# Shaping a nanobody against an AMMECR1 domain-containing protein

The target is an AMMECR1 domain-containing protein from Oceanospirillales.

Target sequence: MDKEQQNALLNLAEKTIRLGCEGLKEPAISNQLTTGLGSPFTELQATFVSLHKYGELRGCIGSLEAQRSLANDIIYNAYAAAFHDHRFTPVDTTELDELEIEISVLTVPEPISADSEQELLNQLVPNIDGLIIDDNHGHRATFLPQVWEQLPAPEEFLNHLKRKAGLSGDLWPEGMQCYRYHCLAFNNRREG

Starting nanobody, numbered sequentially along the chain: QVQLQESGGGLVQAGGSLRLSCAGSGRILSYYDVAWFRQAPGKEREFVSSINALGGSTVYRDSVKGRFTIARDNAANAVYLQMNSLKPEDTAVYYCAAIREFGKIDYWGQGTQVTVSS

Structure prediction before any mutation:
Amino acid sequence: MDKEQQNALLNLAEKTIRLGCEGLKEPAISNQLTTGLGSPFTELQATFVSLHKYGELRGCIGSLEAQRSLANDIIYNAYAAAFHDHRFTPVDTTELDELEIEISVLTVPEPISADSEQELLNQLVPNIDGLIIDDNHGHRATFLPQVWEQLPAPEEFLNHLKRKAGLSGDLWPEGMQCYRYHCLAFNNRREG
Amino acid sequence: QVQLQESGGGLVQAGGSLRLSCAGSGRILSYYDVAWFRQAPGKEREFVSSINALGGSTVYRDSVKGRFTIARDNAANAVYLQMNSLKPEDTAVYYCAAIREFGKIDYWGQGTQVTVSS
Repeated sequence: MDKEQQNALLNLAEKTIRLGCEGLKEPAISNQLTTGLGSPFTELQATFVSLHKYGELRGCIGSLEAQRSLANDIIYNAYAAAFHDHRFTPVDTTELDELEIEISVLTVPEPISADSEQELLNQLVPNIDGLIIDDNHGHRATFLPQVWEQLPAPEEFLNHLKRKAGLSGDLWPEGMQCYRYHCLAFNNRREG
Repeated sequence: QVQLQESGGGLVQAGGSLRLSCAGSGRILSYYDVAWFRQAPGKEREFVSSINALGGSTVYRDSVKGRFTIARDNAANAVYLQMNSLKPEDTAVYYCAAIREFGKIDYWGQGTQVTVSS
């Protein structure tokens, strides 16, 4: 994905939030902004949209599965980050020029071949890997790569992820499926 | 499926204090972001406060900053909302919610009534 494409996606997120502040809602925003778009914007992709204001998190919503086109997923997540992130009040018009927008495009999760918890731990790359675990019995969870900042040790990272999935930290279920993914992140901060 | 239970609500005079508790049953709250919401009669449900799973960062709506404190007790598998200097406008049903995915609520509690008399 080149810089022109990245800027187009950032502009799409900004326009979504601006239209939302003006009173438009989904699906009207998507219908208005996606007409005439082609590849790669029409390809299925999972994304996150993060909003910051004065260096502090203002909203962050994303998708872990590629169920919408890249453009539609960014519109959906930008709108939700601005108006439906339940950790914050909705964004208003006075904030628009102060928002910093960051987009993360997730790679398709790839299976990790690991016969044991220790073998998985040996393969994890801190600060790079996002991790999904799923035992196919209702215990599924994921951590994005940014979680490594809080949990830099692979053992702690995986133990917390298991707890998030509803498993004991001492348990490694038979048939545990593990996937890794990465994020390509870009933002609308200007650089020289 | 609801796995959260609020407690600690009640009737209190203005200027008083209450401590709400959100207890997890069958879910480990220490690995979820947790938010408190409230809903007064005839009004929309509104955000009150949240605490992140990792790092413990907290967010407060402006009208409660300095009066309310959100805290996590991982040993008890619970999150608290300490509400001090209560005002009649704080009267509402208070709900806790667990957030597994960024900003998306997975579980709601049943709610607990807080009534602040003048």

Every structure here is computed, and each verdict on binding is a prediction drawn from the modeled interface, not a measurement.

## Variant 1

What happens when the binder takes G55L and S57T in CDR2, plus F102R in CDR3?

Prediction: The trio is strongly damaging, and the starting design remains the incumbent. Originally, G55 grazes target Q150, S57 has no lasting partner, and F102 rests against target F48. The variant cannot be placed reliably on the target. Losing an aromatic contact could matter, but no substitution can be singled out.

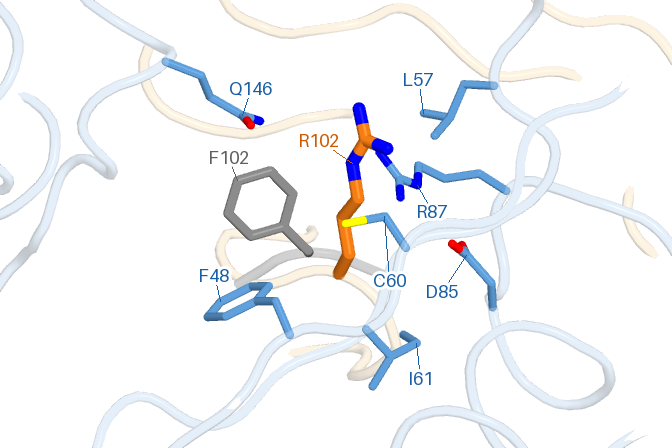
F102R overlaid on the earlier pose near target F48, C60 and R87, with the old side chain gray, the new one orange and target residues blue. Only one of the repeated predictions is pictured each time, with dashes for its possible hydrogen bonds; the text goes by what most predictions agree on, which may be fewer bonds.

## Variant 2

How does K104L, in CDR3, compare with the incumbent?

Prediction: It is severely damaging and is dropped. Binder K104 has no consistent target contact, yet leucine leaves the binding arrangement uncertain. The contacts do not explain this.

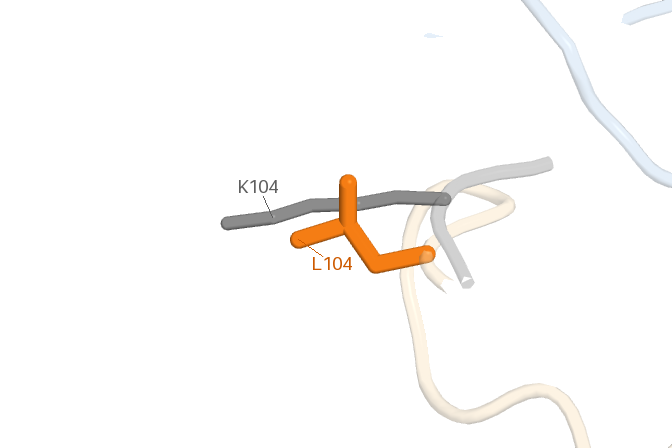
K104L, with no target residue near enough to draw.

## Variant 3

What does G103T do in the same loop?

Prediction: Threonine is highly damaging, so glycine stays. The backbone of binder G103 hydrogen-bonds to that of target H86, whereas the variant has no dependable placement. A branched side chain may restrict a loop shape that glycine adopts easily.

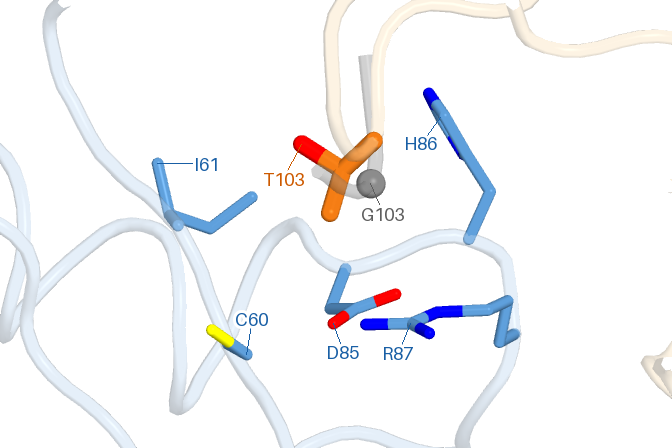
G103T beside target C60, I61, H86 and R87.

## Variant 4

How do N52H and L54G in CDR2 fare together with G103S?

Prediction: The combination is very damaging and is set aside. In the incumbent, N52 brushes target R87, L54 lies against target V147, Q150 and L151, and G103 bonds to target H86. No convincing complex emerges for the variant. Removing leucine's nonpolar surface and restricting the glycine position are both plausible costs.

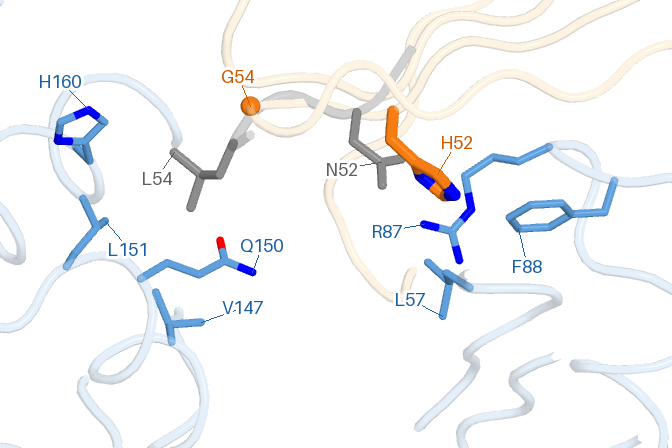
L54G and N52H near target R87, V147, Q150 and L151.

## Variant 5

What follows from shortening a CDR3 acid with E101D?

Prediction: The substitution is damaging, though less so than the preceding variants, and is not kept. Binder E101 only skims target T142, and with aspartate the docking becomes uncertain. Since the charge is unchanged, reach or loop geometry may matter.

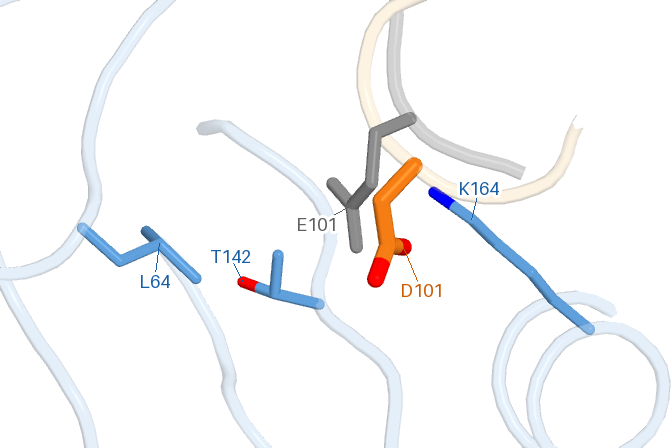
E101D with target L64, T142 and K164.

## Variant 6

What is the effect of I105K in CDR3?

Prediction: Lysine is strongly damaging, leaving the incumbent in place. Binder I105 sits against target H86, while the variant finds no trustworthy fit. A flexible, charged side chain probably covers the histidine ring less well than a compact, nonpolar one.

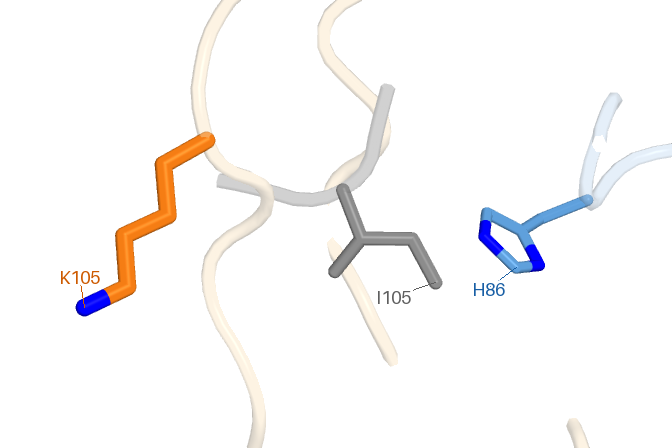
I105K overlaid on the earlier pose beside target H86.

## Variant 7

What comes of combining Y31N, L54P and F102L, one in each CDR?

Prediction: Together they are severely damaging, and none is retained. Binder Y31 lies along target H160 and R163, L54 meets target V147, Q150 and L151, and F102 meets target F48. The variant's position is unresolved. Two aromatic rings disappear while proline constrains CDR2, so the cause could lie in any loop.

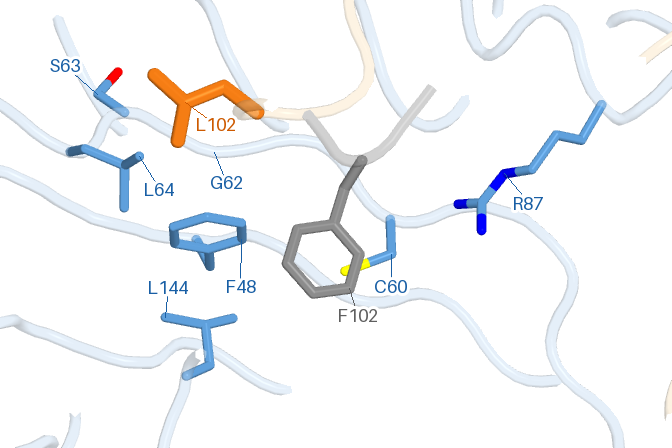
F102L overlaid on the earlier pose near target F48, G62, L64 and L144.

## Variant 8

How does the binder respond to I105T?

Prediction: This is highly damaging, so isoleucine stays. Threonine keeps isoleucine's branching but is smaller and polar, and no reliable complex forms to replace the one with I105 against target H86. Alongside the lysine result, this suggests that the position needs nonpolar bulk.

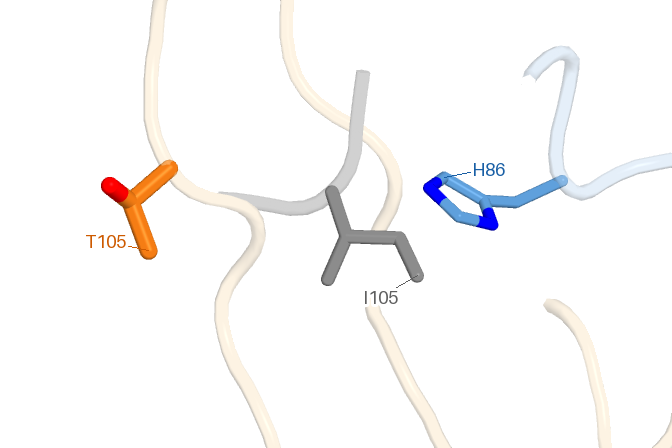
I105T overlaid on the earlier pose next to target H86.

## Variant 9

What happens with D33E in CDR1, G55L in CDR2 and R100D in CDR3?

Prediction: The set is strongly advantageous and becomes the incumbent. Binder E33 preserves the salt bridge that D33 made with target R87. Where G55 only grazed target Q150, L55 presses against it and makes a backbone hydrogen bond to it. R100 lay against target K164, but D100 has no steady partner. Removing a positive charge beside that lysine may ease repulsion.

The whole binder also shifts. Its Y31 gains contact with target F143 and a hydrogen bond to H160, and its E101 reaches target L144. Binder L54 leaves target V147, V59 leaves target F88, and G103 loses its bond to target H86. The gain belongs to the three substitutions jointly.

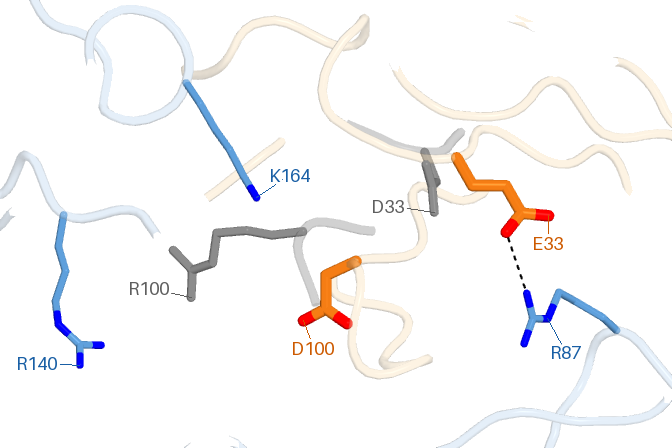
D33E and R100D with target R87, R140 and K164.

## Variant 10

Where do Y31V, E33S and the CDR3 substitution I99Q take the design?

Prediction: They are very damaging, and variant 9 stands. Its Y31 nestles among target F143, H160, R163 and K164, while E33 pairs with target R87 and I99 leans on that same arginine. The variant cannot be docked with confidence, perhaps because it weakens both patches at once.

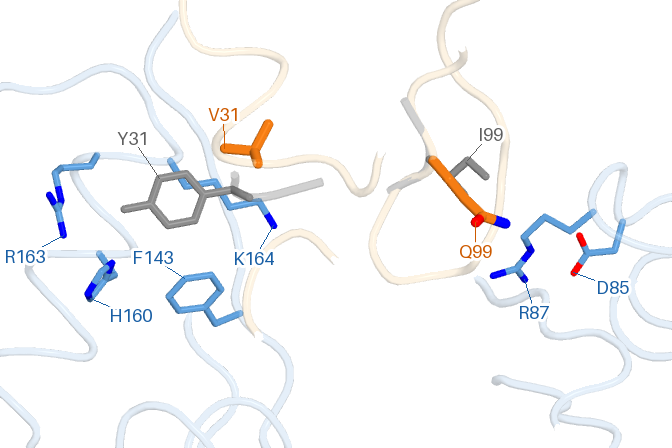
Y31V and I99Q overlaid on the earlier pose near target R87, F143, H160 and R163.

## Variant 11

How do Y31M, L55E and E101P perform as a group?

Prediction: The group is severely damaging and is discarded. In the incumbent, Y31 hydrogen-bonds to target H160, L55 holds target Q150, and E101 touches target L144 while forming a salt bridge with K164. The variant has no clear binding arrangement. Methionine lacks the hydroxyl, glutamate charges a nonpolar position, and proline removes an acid, so any could contribute.

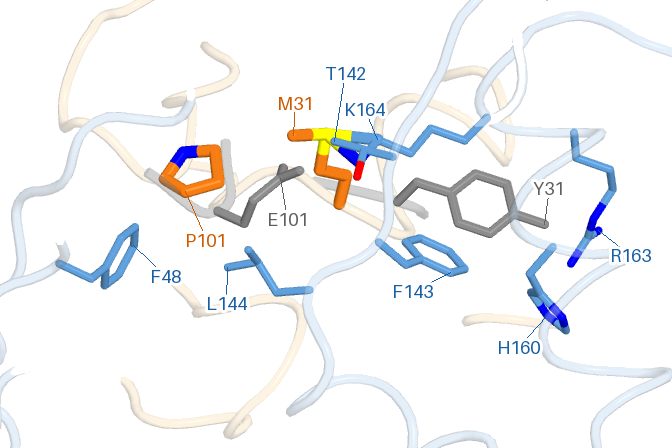
Y31M and E101P among target F143, L144, H160 and K164.

## Variant 12

What does I28Q, in CDR1, change?

Prediction: Glutamine is advantageous, making this the new incumbent. Binder I28 rested on target R163, whereas Q28 has no persistent contact. Meanwhile, neighboring binder R27 settles against target A165. The benefit may be indirect, with a polar residue tolerating solvent and letting the loop adjust.

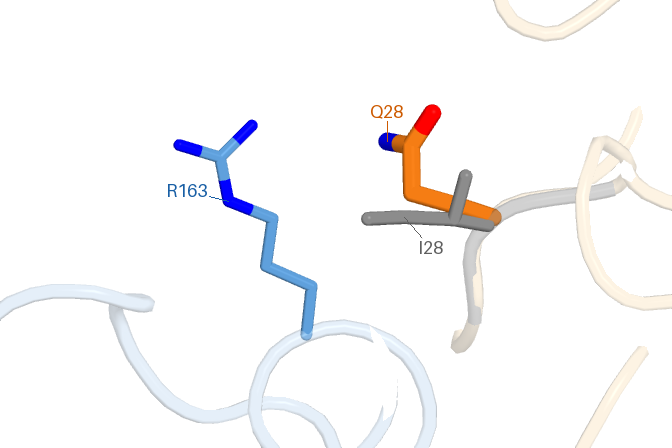
I28Q beside target R163.

## Variant 13

What results from Y31F, E33S and L55R together?

Prediction: The result is highly damaging, and variant 12 is retained. Phenylalanine lacks the hydroxyl available for Y31's bond to target H160, serine cannot reproduce E33's salt bridge with target R87, and arginine replaces the leucine against target Q150. The modeled placement becomes unreliable, and the individual costs cannot be separated.

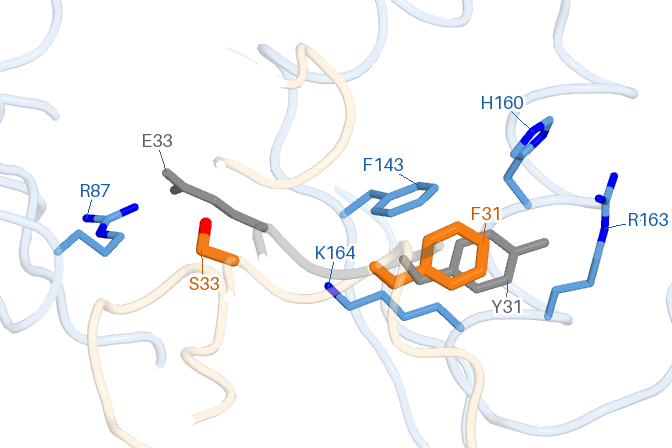
Y31F and E33S near target R87, F143, H160 and R163.

## Variant 14

How does F102R fare alone on the present incumbent?

Prediction: It is advantageous and is carried forward. Binder F102 touched target F48, G62, S63, L64, T142 and L144. R102 keeps the contacts with G62 and L64, along with the backbone-to-backbone hydrogen bond to G62. Binder E101 trades target L144 for L64.

An aromatic ring is evidently dispensable here, although the contacts do not show why arginine is preferred. Variant 1 included this substitution with different companions and before the binder shifted, so a group's outcome need not apply to each member.

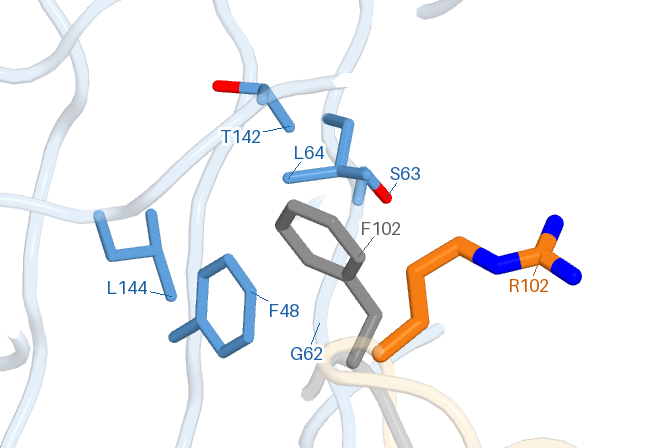
F102R among target F48, G62, L64 and L144.

## Variant 15

What do Y31W, A53P in CDR2 and G103R produce?

Prediction: These substitutions are strongly damaging, so the incumbent is unchanged. Binder W31 keeps tyrosine's neighbors but loses the hydrogen bond to target H160. P53, like A53, only brushes target Q150. Where G103 lightly touched target C60, I61 and R87, R103 presses on C60 and I61 and brings its positive charge near R87, which is probably unfavorable. Binder R27 also loses its bond to the backbone of target G138, and W108 leaves target H86. No single cause is isolated.

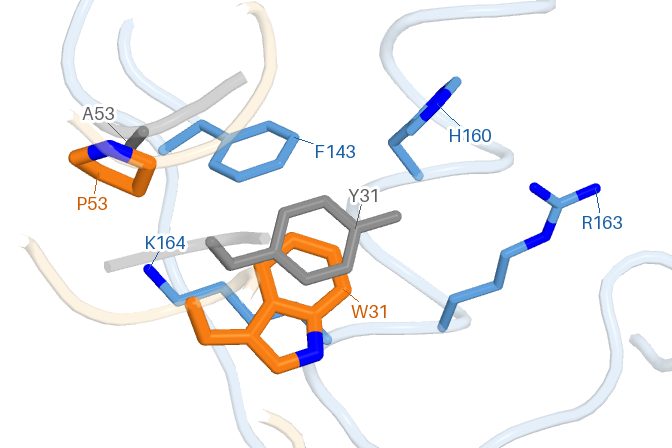
Y31W and A53P, shown with target F143, H160, R163 and K164.

## The resulting design

Variant 14 is the best overall, carrying I28Q, D33E, G55L, R100D and F102R. Its interface is modeled with confidence, and its predicted binding is far better than the starting design's.

Final sequence: QVQLQESGGGLVQAGGSLRLSCAGSGRQLSYYEVAWFRQAPGKEREFVSSINALLGSTVYRDSVKGRFTIARDNAANAVYLQMNSLKPEDTAVYYCAAIDERGKIDYWGQGTQVTVSS

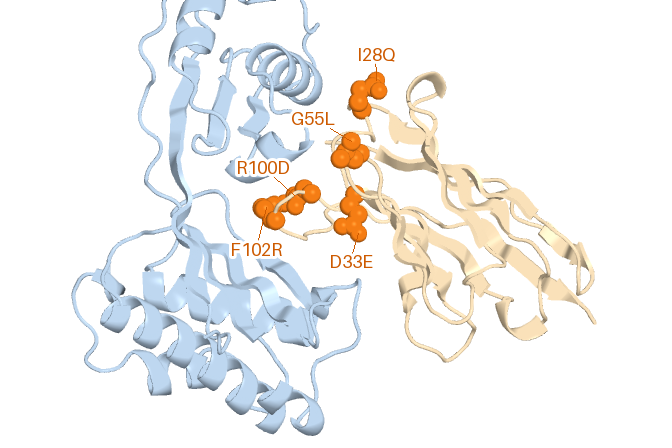
The final complex, with the target pale blue, the binder pale orange and side chains that differ from the start as orange spheres.

## What this target wants

Around target H86 and R87, the predictions favor an acid at binder position 33 to pair with the arginine. They also favor nonpolar support, with F47 and I99 against R87, and F37, I105 and W108 against H86.

On the target's helices, they favor tyrosine at binder position 31, offering a ring to F143, H160, R163 and K164 and a hydrogen bond to H160. Binder leucines 54 and 55 cover target Q150, with L54 also reaching L151. Binder R27 engages target G138 and A165, apparently helped by glutamine at position 28.

In CDR3, the favored design pairs E101 with target K164, bonds R102's backbone to target G62, and hydrogen-bonds K104 to target Y76.

The predictions argue against shortening E101, branching at G103, leucine at 104, and lysine or threonine at 105, each tested alone on the starting design. Replacing Y31, removing the acid at 33 and placing positive charge near target R87 also look unfavorable, though that evidence comes only from combined substitutions.